Q: A tyrosine in one of the target's loops stands out at this site. The target is a bacterial ASCH domain-containing protein: MSALDIPEIVRAQMMNPLFIPLKTEYFDSFADGSKREELRVYGPRWNEKTCPVGRKVTLSKGYGKRHRMAGIVTKFKRQHGETFGSTYQAAILECYGTLDIWIACIQVKLEKQGNING

The starting design is a 68-residue minibinder: QFTRQDVVDIYLHVLDENGGKPVSRVEDPENGISLYLRDGTLELRDRDGNVVTLSPEEVEAVREMYRQ

How does it meet that tyrosine?

A: The binder's I10, H13, V14, D28 and I33 gather around it, at target position 63. Nearby, the target presents the positively charged R40, R45, K65 and R68. All structures here are computed, and each effect reflects a model's assessment of the interface rather than a measurement.

Q: What does the first trial, F2W, do?

A: It ranks about the same as the start, so F2 stays. Either aromatic ring in this binder loop rests against target G64 and K65, and the larger one brings no apparent benefit.

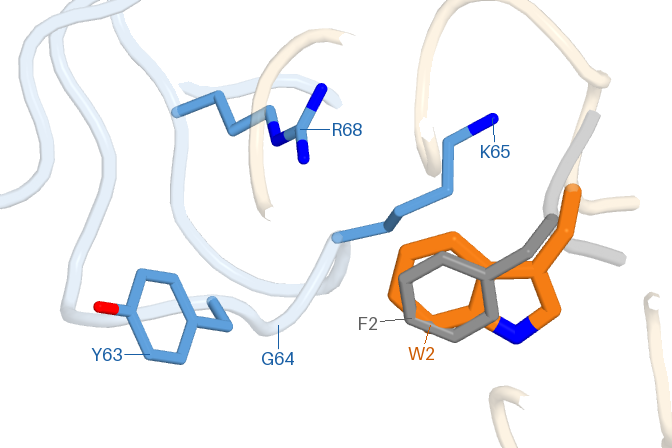
F2W beside target Y63, G64, K65 and R68, with the old side chain gray, the new one orange and target residues blue. Throughout, dashed lines are the polar contacts of just the one model drawn; some don't hold up in repeat predictions, and the text doesn't count them.

Q: And D16S, in the first helix?

A: It ranks better and becomes the best design so far. Serine keeps aspartate's contact with target R45 but loses its hydrogen bond to W46. The contacts alone don't explain the gain.

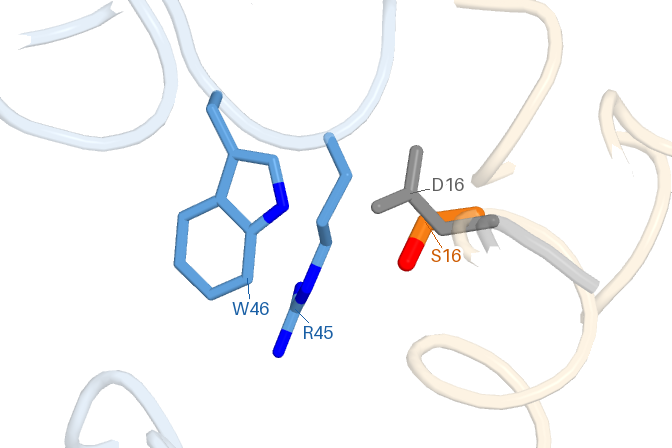
D16S with target R45 and W46.

Q: What about D6E together with Y66F?

A: The pair ranks far lower and is dropped. In the first helix, D6 forms salt bridges with target K65 and R68, while the longer glutamate pairs only with K65. In the second helix, phenylalanine touches target P44 as tyrosine did. The lost bridge is a plausible cause, but neither replacement is isolated.

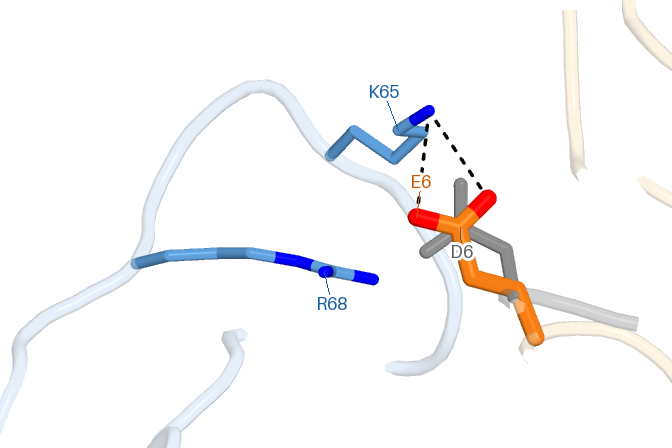
D6E with target K65 and R68.

Q: How does H13D fare, in the first helix?

A: The calculation favors it, and it joins S16 in the best design so far. Like histidine, aspartate lies against target P21 and Y63 and hydrogen-bonds to Y63. The hydrogen bond to target R40 becomes a salt bridge, suggesting that negative charge suits this spot. Binder S16 also gains a hydrogen bond to target W46.

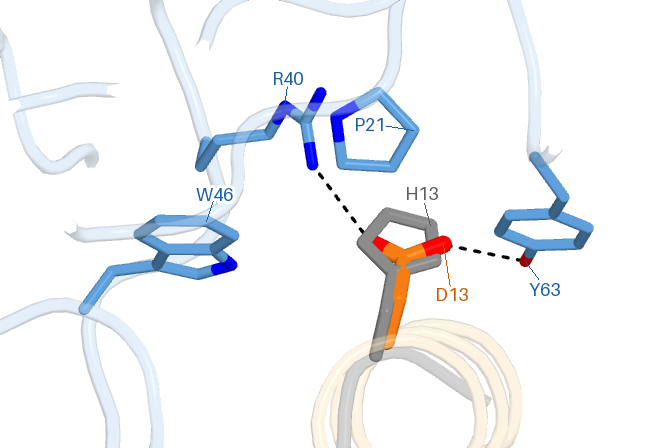
H13D among target P21, R40, W46 and Y63.

Q: What happens with D13M?

A: Predicted affinity is far lower, so D13 stays. Methionine spreads across target F19, P21, W46 and Y63, but gives up the salt bridge to R40 and the hydrogen bond to Y63. Extra nonpolar contact apparently cannot replace them.

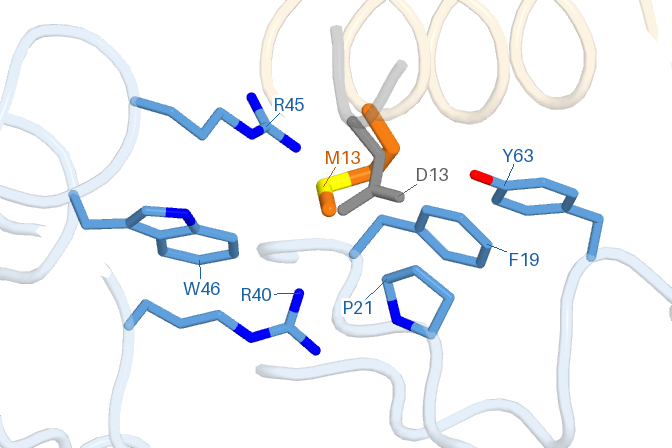
D13M among target F19, P21, R40, R45, W46 and Y63.

Q: And F2I with S16E?

A: Together they rank worse, and neither is kept. Isoleucine touches target K65 but not G64. Glutamate keeps the hydrogen bond to target W46 and adds a salt bridge with R45, while binder L12 loses R45 and binder Y66 loses target P44. A new salt bridge is no guarantee of a gain, though either replacement could be responsible.

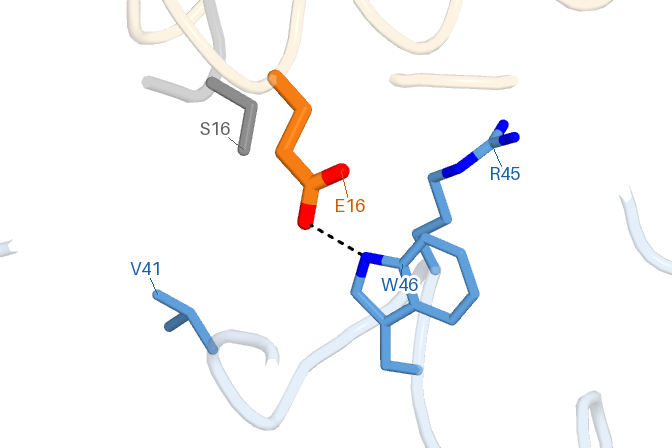
S16E with target V41, R45 and W46.

Q: What does Y66W do?

A: The ranking hardly moves, and Y66 remains. Tryptophan sits against target P44 just as tyrosine does. Elsewhere, binder E58 gains contact with target I9, and binder D6 loses its bridge to target R68.

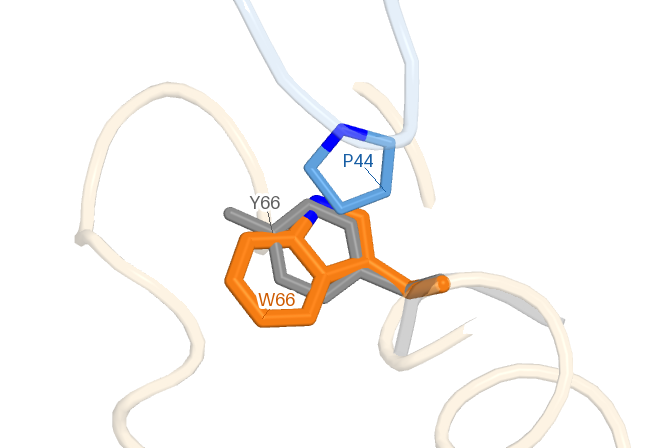
Y66W near target P44, with the old binder superposed on the new pose.

Q: How about D6L?

A: It is predicted to destabilize the complex greatly and is discarded. Leucine touches target F19 and K65 but, being uncharged, cannot form aspartate's salt bridges with K65 and R68.

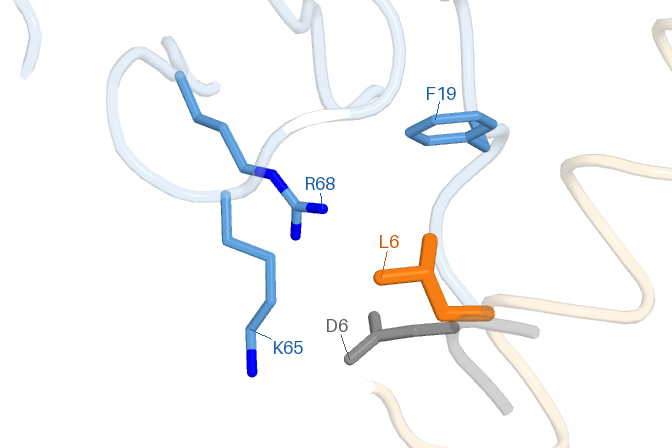
D6L with target F19, K65 and R68.

Q: And D6T?

A: This ranks far worse than the best design so far. Threonine only grazes target R68, and the salt bridges are gone. Being small and polar seems insufficient without the charge.

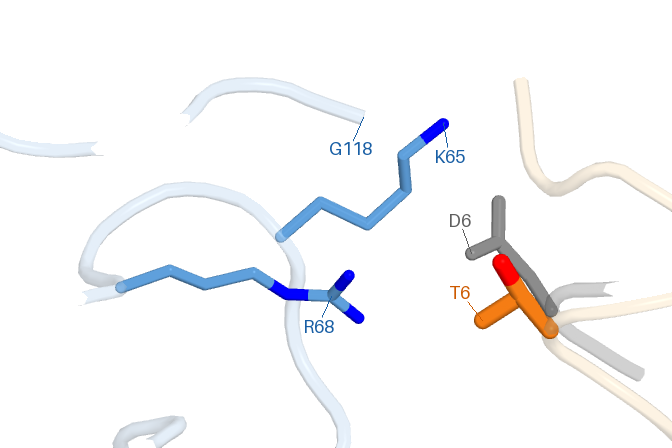
D6T with target K65, R68 and G118.

Q: What about D6W?

A: The calculation strongly disfavors it, so D6 is retained. Tryptophan leans on target K65 without pairing charges, and binder Q1 loses its backbone hydrogen bond to that lysine. Taken together, the position 6 trials suggest a need for both negative charge and aspartate's short reach.

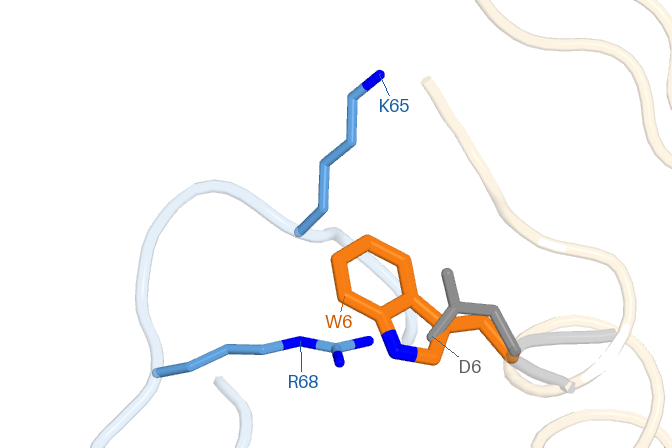
D6W with target K65 and R68.

Q: What comes of Q1W, at the binder's N-terminus?

A: It ranks lower and is set aside. The backbone hydrogen bond to target K65 gives way to a glancing contact, and binder D6 loses its bridge to target R68. Binder Q5 and V8 gain contacts with target I9 and Q13, respectively. Since tryptophan has the same backbone, a shift in the pose may explain the lost hydrogen bond.

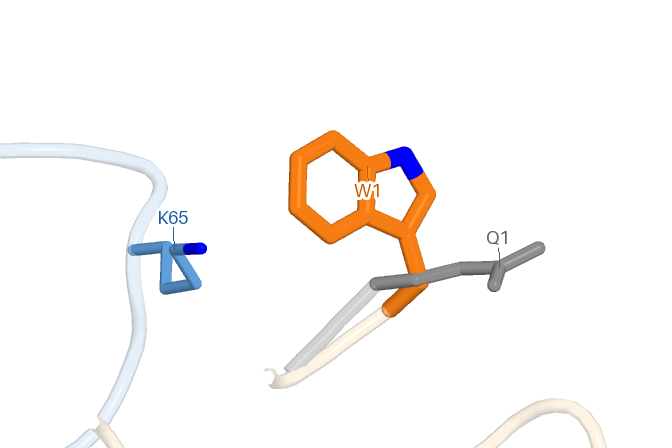
Q1W near target K65, with the old binder superposed on the new pose.

Q: And F2L combined with L12F?

A: They rank far lower, and both are dropped. Beforehand, F2 lies against target G64 and K65, and L12, in the first helix, against target R45. The variant's placement is too uncertain to read new contacts from, and the loss can't be assigned to either replacement.

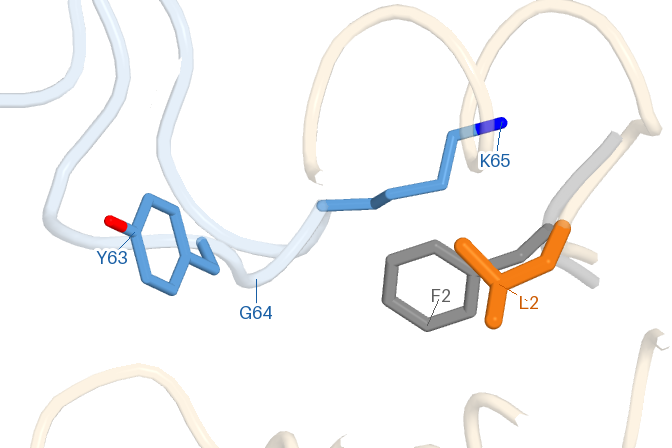
F2L near target Y63, G64 and K65, with the variant superposed on the earlier design's pose.

Q: What do V14I and I33V do together?

A: Predicted affinity is higher, and both enter the best design so far. Position 14, in the first helix, and position 33, in the second strand, touch target Y63 before and after. One gains a carbon and the other loses one, which may improve the fit around the ring, though their separate contributions are unknown.

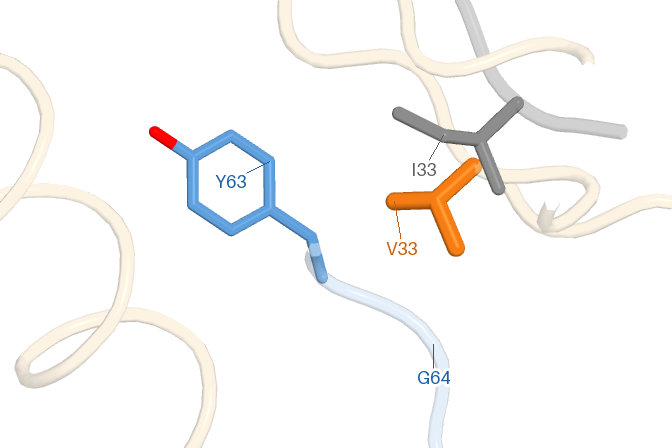
I33V with target Y63 and G64.

Q: How does D13I with A61M fare?

A: The pair is strongly disfavored by the calculation and is not kept. Isoleucine touches target F19, P21, R45 and W46 but abandons aspartate's bonds to R40 and Y63. In the second helix, methionine reaches target I6 and P7, where alanine had no consistent contact. The result echoes D13M, though A61M may contribute.

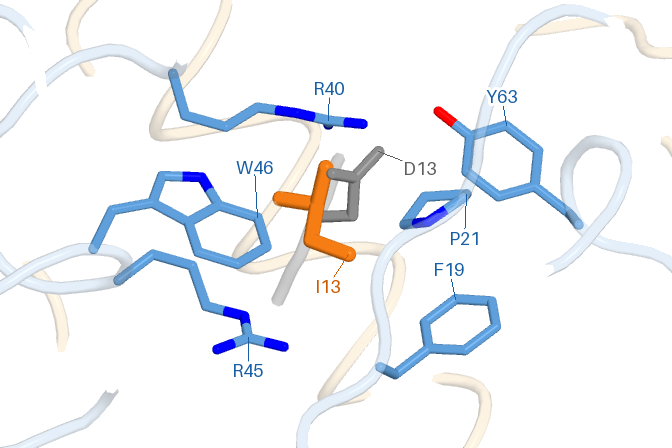
D13I among target F19, P21, R40, R45, W46 and Y63.

Q: And I14L?

A: It ranks worse, so I14 stays. Both isomers touch target Y63, so the contacts don't distinguish them. Branching next to the backbone, which isoleucine shares with valine, may fit better here.

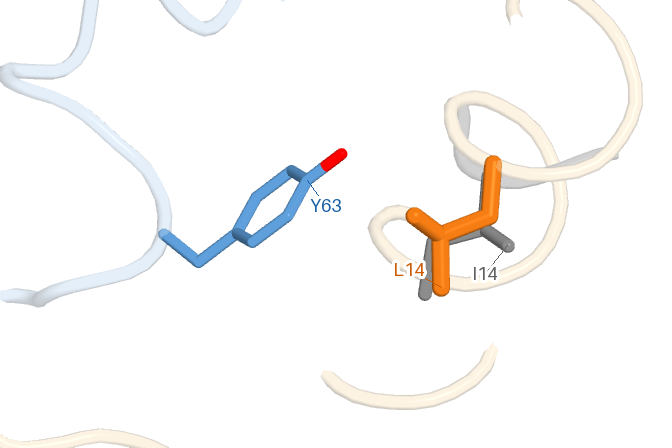
I14L with target Y63.

Q: What does F2H do?

A: The predicted affinity is essentially unchanged, and F2 is kept. Histidine still touches target K65 and trades contact with G64 for a hydrogen bond to the backbone of Y63, apparently an even exchange.

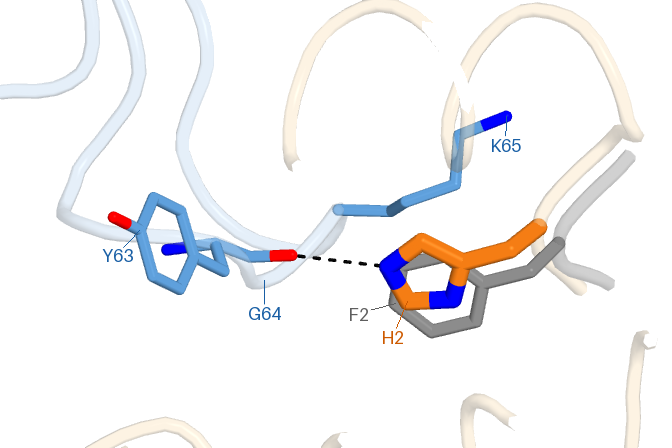
F2H with target Y63, G64 and K65.

Q: Which design is best overall?

A: The one carrying H13D, V14I, D16S and I33V, which ranks far better than the start and has a confidently predicted interface. Its sequence is: QFTRQDVVDIYLDILSENGGKPVSRVEDPENGVSLYLRDGTLELRDRDGNVVTLSPEEVEAVREMYRQ

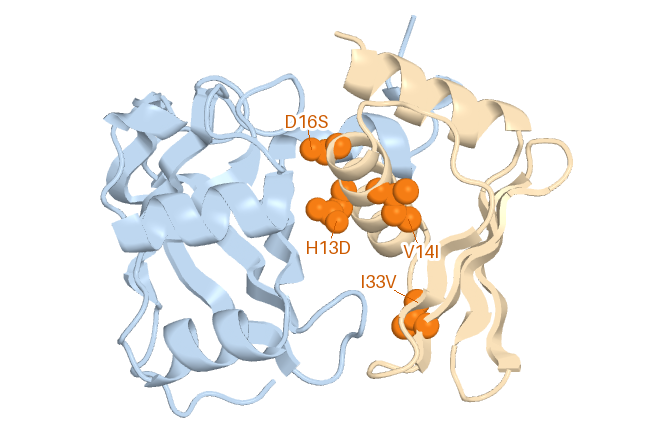
The final complex, with the target pale blue, the binder pale orange and side chains that differ from the start as orange spheres.

Q: What does this target want from a binder?

A: The predictions favor aspartate at binder positions 6 and 13, the first facing target K65 and R68, the second facing R40 and Y63. Around Y63 they favor branched nonpolar side chains, with I14 and V33 alongside I10. Serine is preferred to aspartate at 16, beside target R45 and W46, so not every nearby arginine calls for an acid. Binder position 2 accepts phenylalanine, tryptophan or histidine, and 66 accepts tyrosine or tryptophan.

The calculation argues against uncharged residues at 6, nonpolar ones at 13, leucine at 14 and tryptophan at 1. Non-aromatic residues at 2 and glutamate at 6 or 16 also warrant caution, although they are disfavored only in combination with other replacements.